Researcher: This site on a non-specific protein-tyrosine kinase from unclassified Candidatus Omnitrophota mixes greasy side chains with acids and bases. How can a nanobody cover the greasy parts without stranding a charge away from water?

The target sequence: MVIQKIGDSKVDPRIVTYFDPKALISEQYKILRTNVLSANAKRPLKTLVITSSLHSEGKTITALNLAMAIAQSTQKPKVLLIDADMRRGRVARYLGVEQKTGLTEILTEKADPSQTLFHIDIENLTFLSSGAVAENPAELLASDGMQRLLADMKTQFDHVIIDTPPIISVTDSGIIGALADGVLLVIQAGRTQRGIVQRATELLEQAHCKTIGHVLTNIEYHLPEYIYRYL

The starting nanobody: QVKLQQSGGGLVQPGGSLRLSCAASESVASARSVGWYRQAPGNQRELVATIYFAGNTNYADSVKGRFTISRDNAKNTVYLQMNNLEPGDTAVYYCNLEKWKGYGSYYSYWGQGTQVTVSS

Co-folded model of the target and the binder:
Amino acid sequence: MVIQKIGDSKVDPRIVTYFDPKALISEQYKILRTNVLSANAKRPLKTLVITSSLHSEGKTITALNLAMAIAQSTQKPKVLLIDADMRRGRVARYLGVEQKTGLTEILTEKADPSQTLFHIDIENLTFLSSGAVAENPAELLASDGMQRLLADMKTQFDHVIIDTPPIISVTDSGIIGALADGVLLVIQAGRTQRGIVQRATELLEQAHCKTIGHVLTNIEYHLPEYIYRYL
Amino acid sequence: QVKLQQSGGGLVQPGGSLRLSCAASESVASARSVGWYRQAPGNQRELVATIYFAGNTNYADSVKGRFTISRDNAKNTVYLQMNNLEPGDTAVYYCNLEKWKGYGSYYSYWGQGTQVTVSS
Repeated sequence: MVIQKIGDSKVDPRIVTYFDPKALISEQYKILRTNVLSANAKRPLKTLVITSSLHSEGKTITALNLAMAIAQSTQKPKVLLIDADMRRGRVARYLGVEQKTGLTEILTEKADPSQTLFHIDIENLTFLSSGAVAENPAELLASDGMQRLLADMKTQFDHVIIDTPPIISVTDSGIIGALADGVLLVIQAGRTQRGIVQRATELLEQAHCKTIGHVLTNIEYHLPEYIYRYL
Repeated sequence: QVKLQQSGGGLVQPGGSLRLSCAASESVASARSVGWYRQAPGNQRELVATIYFAGNTNYADSVKGRFTISRDNAKNTVYLQMNNLEPGDTAVYYCNLEKWKGYGSYYSYWGQGTQVTVSS
């Protein structure tokens, strides 16, 4: 387990739930937490895939803030955030950490979770970075290795949040979404055209994903002002 | 190979307490899981308690509230605190450590076993 440095934070300011859990922006992520966790009528949702229609719609920021909000629940559940964008993964960067090994190395059998999982100064929130850029991300995500990794993580964590690439660009999120309990589609309101959102929804359905909802991110004041100032 | 050296156990009256220890030859902190199983004569070995890499725990229903698993990563040791013992807890207790092998599989290592007897 990698030890995080102590002192001045290098966490990206857009992770508002880390810096100010009582801010209005953070309360929006707590509302999202409640909606997402209650979407499974029989039990709390274990695995959740986060995707978007296009790049730069705020999906990774949303995934990080949601994972933080879940970890801040009074029950202190064990939460894992997996960066499954083995093409352009940014979770470690947003956390201000250098993490050279991650999901790619696990799926290519060059490392195991004891060498790759890390936390920062939040004990019940664990991260798995994307690792090195993978040559064949979709094939790795479709592998038996990925299915077994996800099954194993579900026994070790109360919630597993999986950040994935945009659904329109590549098949990665659909492959993982089919294995997950639900998929959350992040949309930049006021920019992403309705037809593109419809296409993203169709692709998720074709991949047999259970889309449990949408999250609107936007500079047009449909998002908390704090997130808007940093996007 | 991971070696697991158990200690503790013995004979105790109902309502009594025992603490089992298991020292590992490799890092407990990096293990996929460490835990305790038990086996009474004529029965299958059954899970008692597990603590996973990330710190989540799992207990058999029959021991919830009475048994507590813990680990000391600095000493590479896992413990089982057993309180309010009942005759039904009589068994050989085995320490278990699981280590990731390749993805989708893991090695499983066992301690030598420690007898716990609760006399009624």

Modeller: The structures and binding outcomes here are all computed, with nothing measured in a laboratory. Numbering runs sequentially along each chain, without an antibody scheme. Initially, the binder's CDR1 pairs Arg32 with target Asp152, CDR2 lies against target Leu117, Gln156 and Phe157, and CDR3 rests Trp100 on the target loop around Pro113.

Researcher: Should F53Y with N56L bind worse than the starting design?

Modeller: No, it should bind better, so both mutations carry forward. In CDR2, Tyr53 keeps target Met1 and Leu117, loses Ser114 and gains a backbone hydrogen bond to Gln156. Leu56 trades asparagine's hydrogen bond to the target's Gln156 backbone for added packing against Phe157 and Asp158. Either mutation could be responsible.

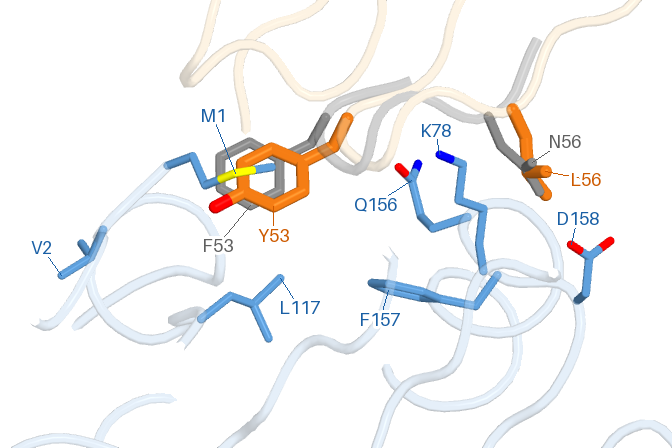
F53Y and N56L near target Leu117, Gln156 and Phe157, with old side chains gray, new ones orange and target residues blue. The close-ups each come from a single predicted structure, whose polar contacts are dashed; the description keeps to bonds found in a majority of the models.

Researcher: Is Y103D tolerated without loss of affinity?

Modeller: No, predicted affinity falls. Tyr103 in CDR3 covers a target patch including Ile106, Leu107 and Leu149, and hydrogen-bonds to Glu109. Aspartate gains a salt bridge with target Arg148, but losing most of that packing and placing an acid beside Glu109 probably costs more.

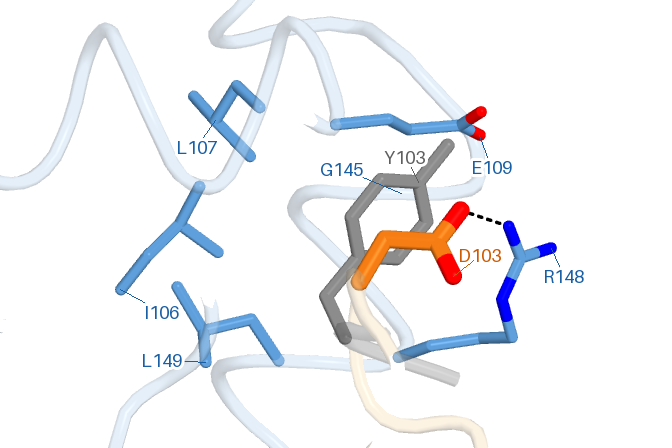
Y103D beside target Ile106, Glu109 and Arg148.

Researcher: Do S30A, Y52L, L56D and Y103L give better affinity than the best design so far?

Modeller: No, predicted affinity is far poorer, and the binder cannot be placed reliably. The mutations remove side chains that lie against target Gln156, Phe157 and the Ile106 patch, but the blame cannot be divided.

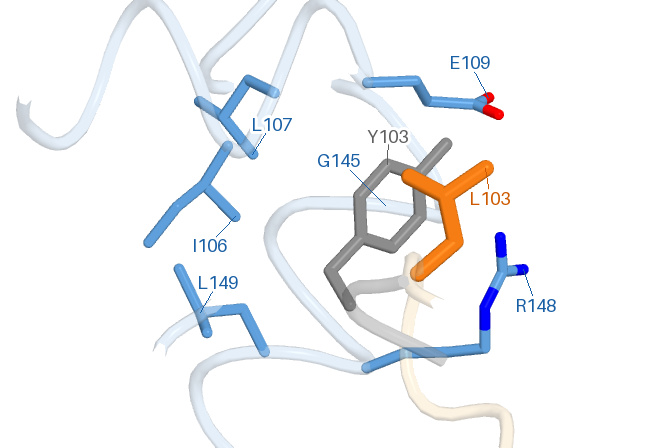
Y103L overlaid on the earlier design's pose, near target Ile106, Glu109 and Leu149.

Researcher: Tell me if S30R, Y53K, A54R and G104S compromise binding.

Modeller: Yes, severely in the prediction, which finds no convincing arrangement. Binder Tyr53 and Ala54 previously meet target Leu117 and Phe157, and those greasy partners may be poor company for long, charged replacements.

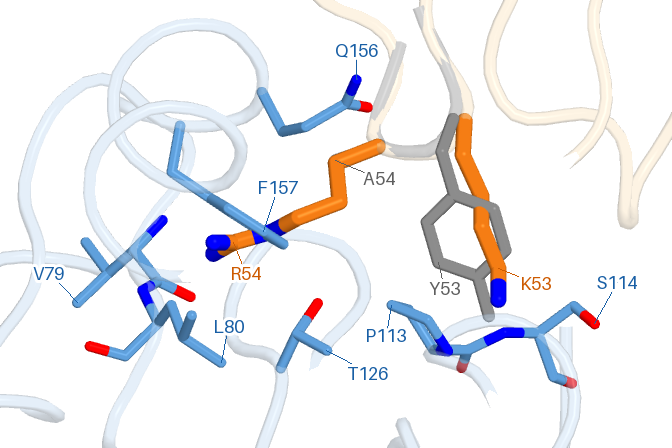
A54R and Y53K overlaid on the earlier design's pose, near target Ser114, Gln156 and Phe157.

Researcher: Is the design with Y52H, Y53V, G55E and W100Y stronger or weaker than the best so far?

Modeller: Far weaker, by prediction. Tyr100 preserves tryptophan's contacts with the target's Pro113 loop and Asp152. In CDR2, however, Val53 lacks the backbone hydrogen bond to target Gln156, Ala54 leaves target Phe157, and Leu56 leaves target Gln156 and Asp158. New hydrogen bonds elsewhere apparently fail to compensate.

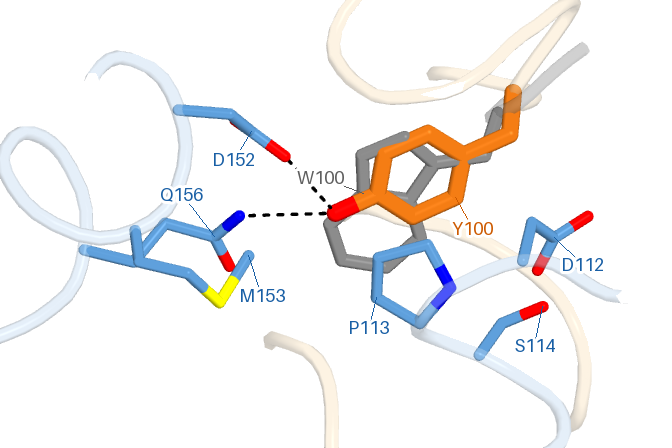
W100Y beside target Pro113, Asp152 and Gln156.

Researcher: Should Y52L alone bind worse than the best design so far?

Modeller: Yes, it should bind far worse. Leucine still lies against target Gln156, as tyrosine does, but the binder shifts and its Leu56 loses that same partner. The ring may help position this version of CDR2.

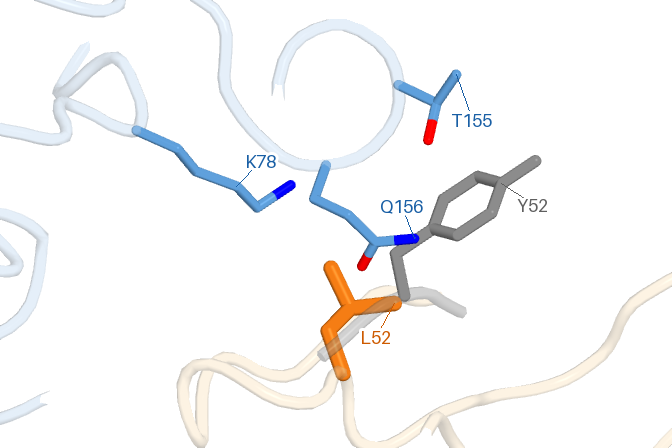
Y52L near target Lys78, Thr155 and Gln156.

Researcher: Are R32L, Y52L, A54Y and G55F tolerated together?

Modeller: No, predicted affinity drops steeply, with no dependable binding geometry. Leu32 cannot replace arginine's salt bridge to target Asp152, and two new CDR2 rings may crowd target Lys78 and Phe157. Y52L is also harmful by itself in this background.

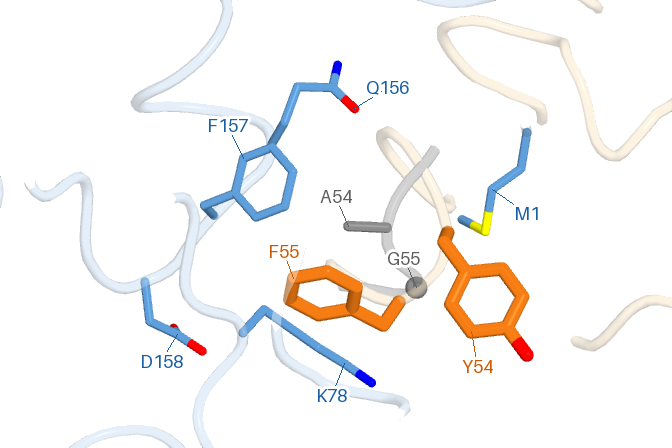
A54Y and G55F overlaid on the earlier design's pose, near target Lys78 and Phe157.

Researcher: Does A29V improve on the affinity of the best design so far?

Modeller: No, computed affinity is far poorer. Ala29 in CDR1 only grazes target Met1, and valine finds no lasting partner. The contacts do not explain so large a loss.

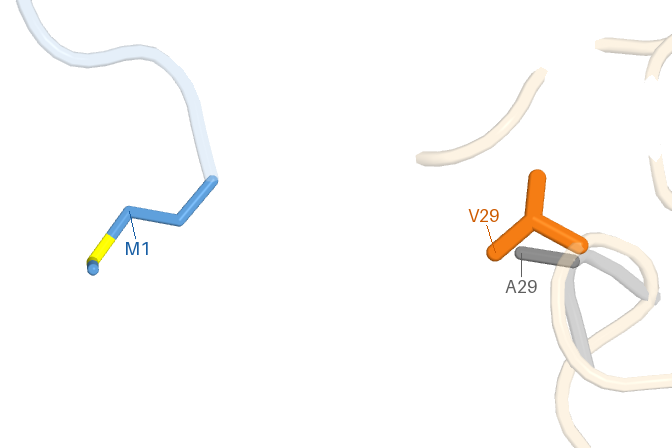
A29V near target Met1.

Researcher: Tell me if S30K, L56N, Y103D and S105R compromise binding.

Modeller: They don't; they strengthen predicted binding, and all four carry forward. Asp103 again gives up tyrosine's broad packing for a salt bridge with target Arg148. Now Arg105, replacing a serine with no regular partner, bridges to target Glu109 and lies against Arg148 despite their like charges. Restored Asn56 hydrogen-bonds to target Asp158 and the Gln156 backbone, while Lys30 merely brushes target Ser114. Since Y103D alone hurts, Arg105 may offset the repulsion between the acids, though its contribution is not isolated.

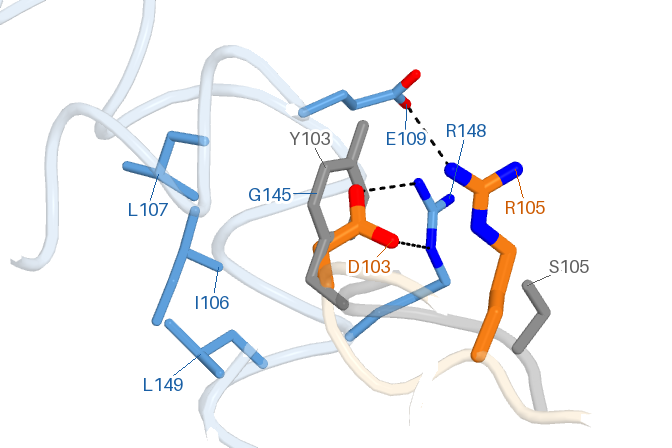
Y103D and S105R beside target Glu109 and Arg148.

Researcher: Is the design with Y53L and D103Y stronger or weaker than that one?

Modeller: It is predicted to be far weaker. Tyr103 forfeits the salt bridge with target Arg148. Leu53 meets target Pro113 and Ser114 instead of Leu117 and Phe157, and loses the backbone hydrogen bond to Gln156. Binder Asn56 also loses its bond to target Asp158, so both loops may contribute.

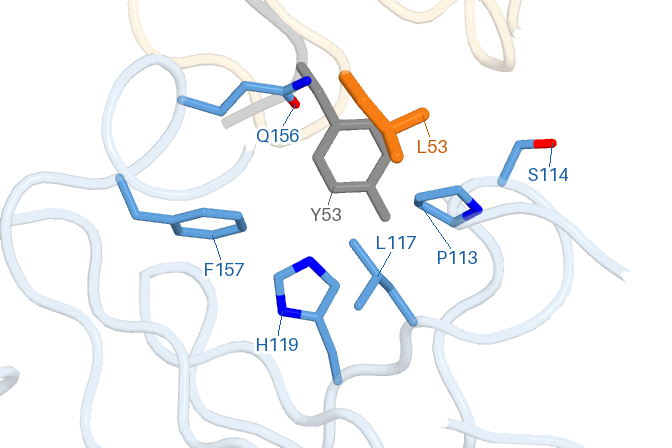
Y53L near target Pro113, Ser114, Leu117 and Gln156.

Researcher: Should G104H bind worse than the best design so far?

Modeller: Yes, it should be far worse, and no trustworthy complex emerges. Gly104 in CDR3 sits lightly against target Arg148 and Asp152. There may be no room for a ring, or the loop may need glycine's backbone freedom.

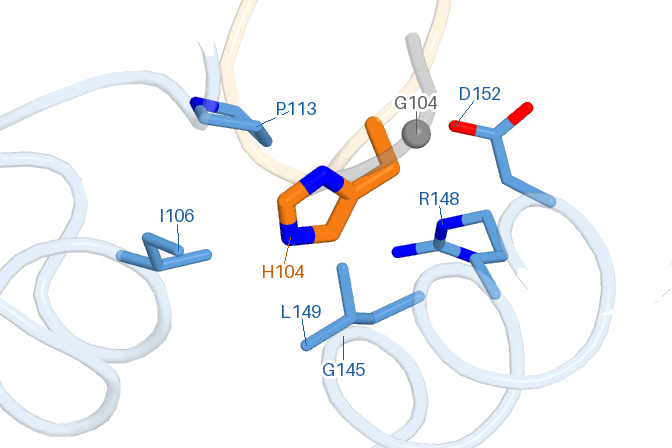
G104H near target Arg148, Leu149 and Asp152.

Researcher: Can the binder take Y52W without losing affinity?

Modeller: No, the predicted loss is large, and the binder's placement becomes uncertain. Tyr52 fits against target Thr155 and Gln156, where tryptophan's double ring may be too bulky.

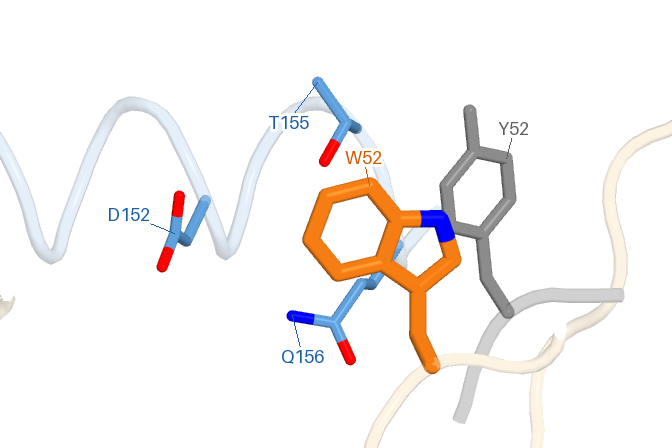
Y52W near target Asp152, Thr155 and Gln156.

Researcher: Does Y52L give better affinity when made in the present best design?

Modeller: Yes, predicted affinity improves, and the mutation is kept. Leu52 retains target Gln156 and gives up Thr155, while binder Trp100 gains packing against target Met153. The same mutation is damaging before the changes at binder positions 30, 56, 103 and 105, so its value depends on context. Perhaps nearby Asn56 now steadies CDR2, making the ring dispensable.

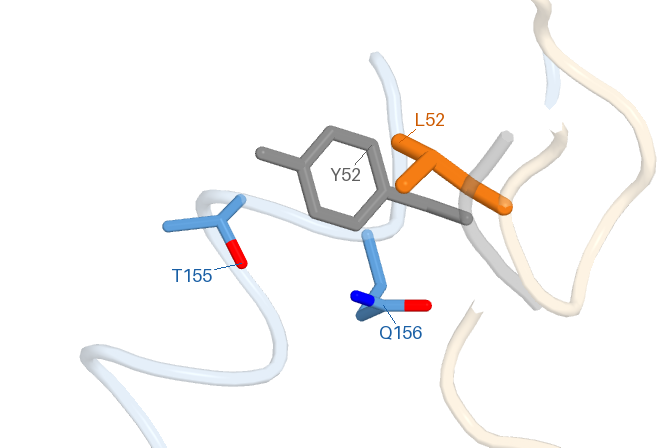
Y52L beside target Thr155 and Gln156.

Researcher: Tell me if A29V, K30N, Y53R and G102S compromise binding.

Modeller: Yes, modelled binding suffers badly, with no well-defined complex. Arg53 would bring charge to where tyrosine meets target Leu117, and Ser102 adds a side chain near target Asp112 and Pro113. A29V also hurts alone in an earlier design, leaving several suspects.

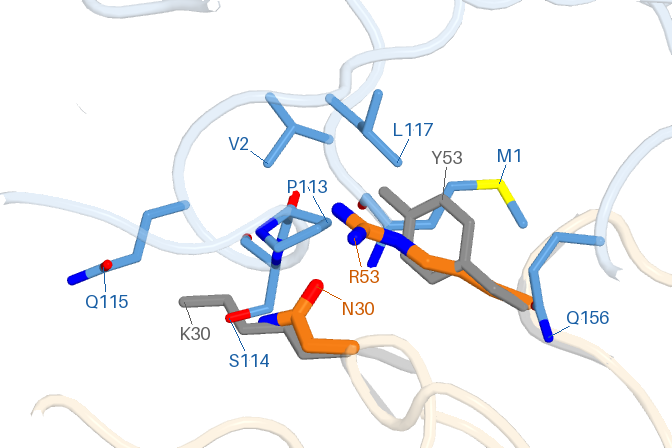
Y53R and K30N overlaid on the earlier design's pose, near target Ser114, Leu117 and Gln156.

Researcher: Is the R105K design a stronger or weaker binder than the best so far?

Modeller: Neither; it is predicted to be about on par, and arginine stays. Lysine still rests against target Arg148 but lacks the salt bridge to Glu109. That suggests a long, positive side chain is enough here without that particular bridge.

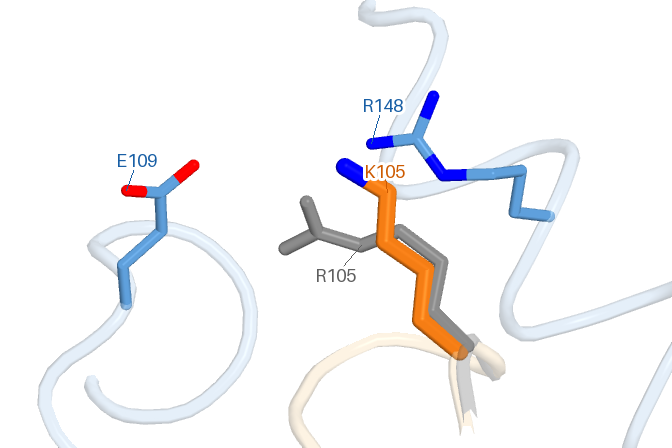
R105K beside target Glu109 and Arg148.

Researcher: Should A29V, R32Y, L52R and D103Y together bind worse than the best design so far?

Modeller: Yes, far worse binding is expected, and no credible fit appears. The binder loses the charges that pair with target Asp152 and Arg148, and gains one beside Gln156. Those changes plausibly matter, but cannot be separated from A29V.

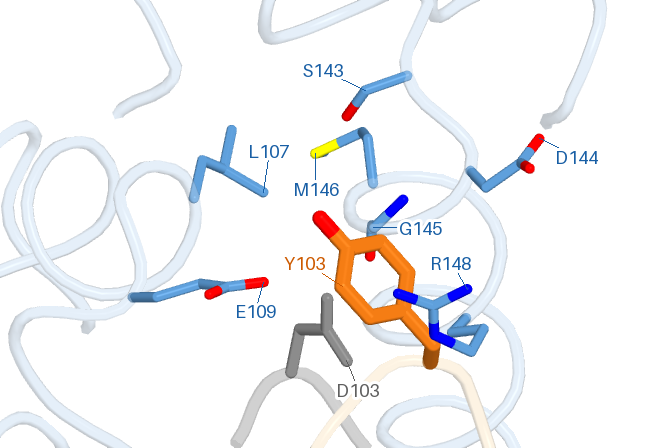
D103Y overlaid on the earlier design's pose, near target Glu109, Gly145 and Arg148.

Researcher: Which design is best overall?

Modeller: The one carrying S30K, Y52L, F53Y, Y103D and S105R, with position 56 back to asparagine. It is predicted to bind far better than the start, through a confidently modelled interface.

Its sequence: QVKLQQSGGGLVQPGGSLRLSCAASESVAKARSVGWYRQAPGNQRELVATILYAGNTNYADSVKGRFTISRDNAKNTVYLQMNNLEPGDTAVYYCNLEKWKGDGRYYSYWGQGTQVTVSS

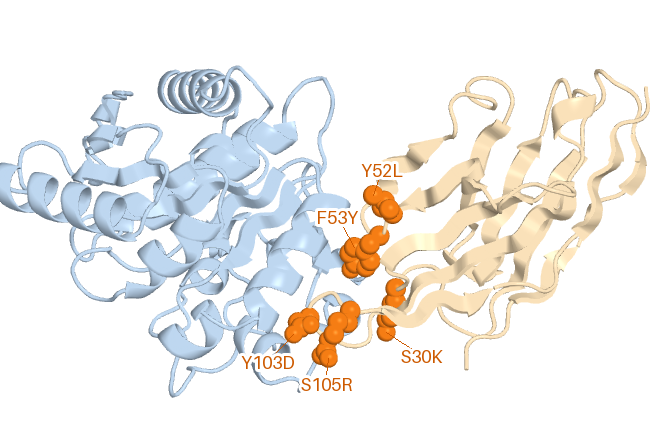
The whole final complex, with the target pale blue, the binder pale orange and side chains that differ from the start as orange spheres.

Researcher: What does this target want from a binder?

Modeller: The predictions favor packing framed by paired charges. Binder Arg32 and Trp100 both engage target Asp152, and the tryptophan also covers Pro113 and Met153, although neither binder residue is mutated alone. In CDR3, they favor Asp103 facing target Arg148 when accompanied by arginine or lysine at 105, with glycine between them.

In CDR2, they favor Tyr53 against target Leu117, a small Ala54 against target Phe157, and Asn56 hydrogen-bonding to target Asp158. Leu52 suits target Gln156, but only in the later background.

They disfavor tryptophan at binder position 52, histidine at 104, valine at 29 and Asp103 introduced alone. Designs that put positive charge at 53 or 54, or remove Arg32, also fare poorly, though that evidence comes only from combined mutations.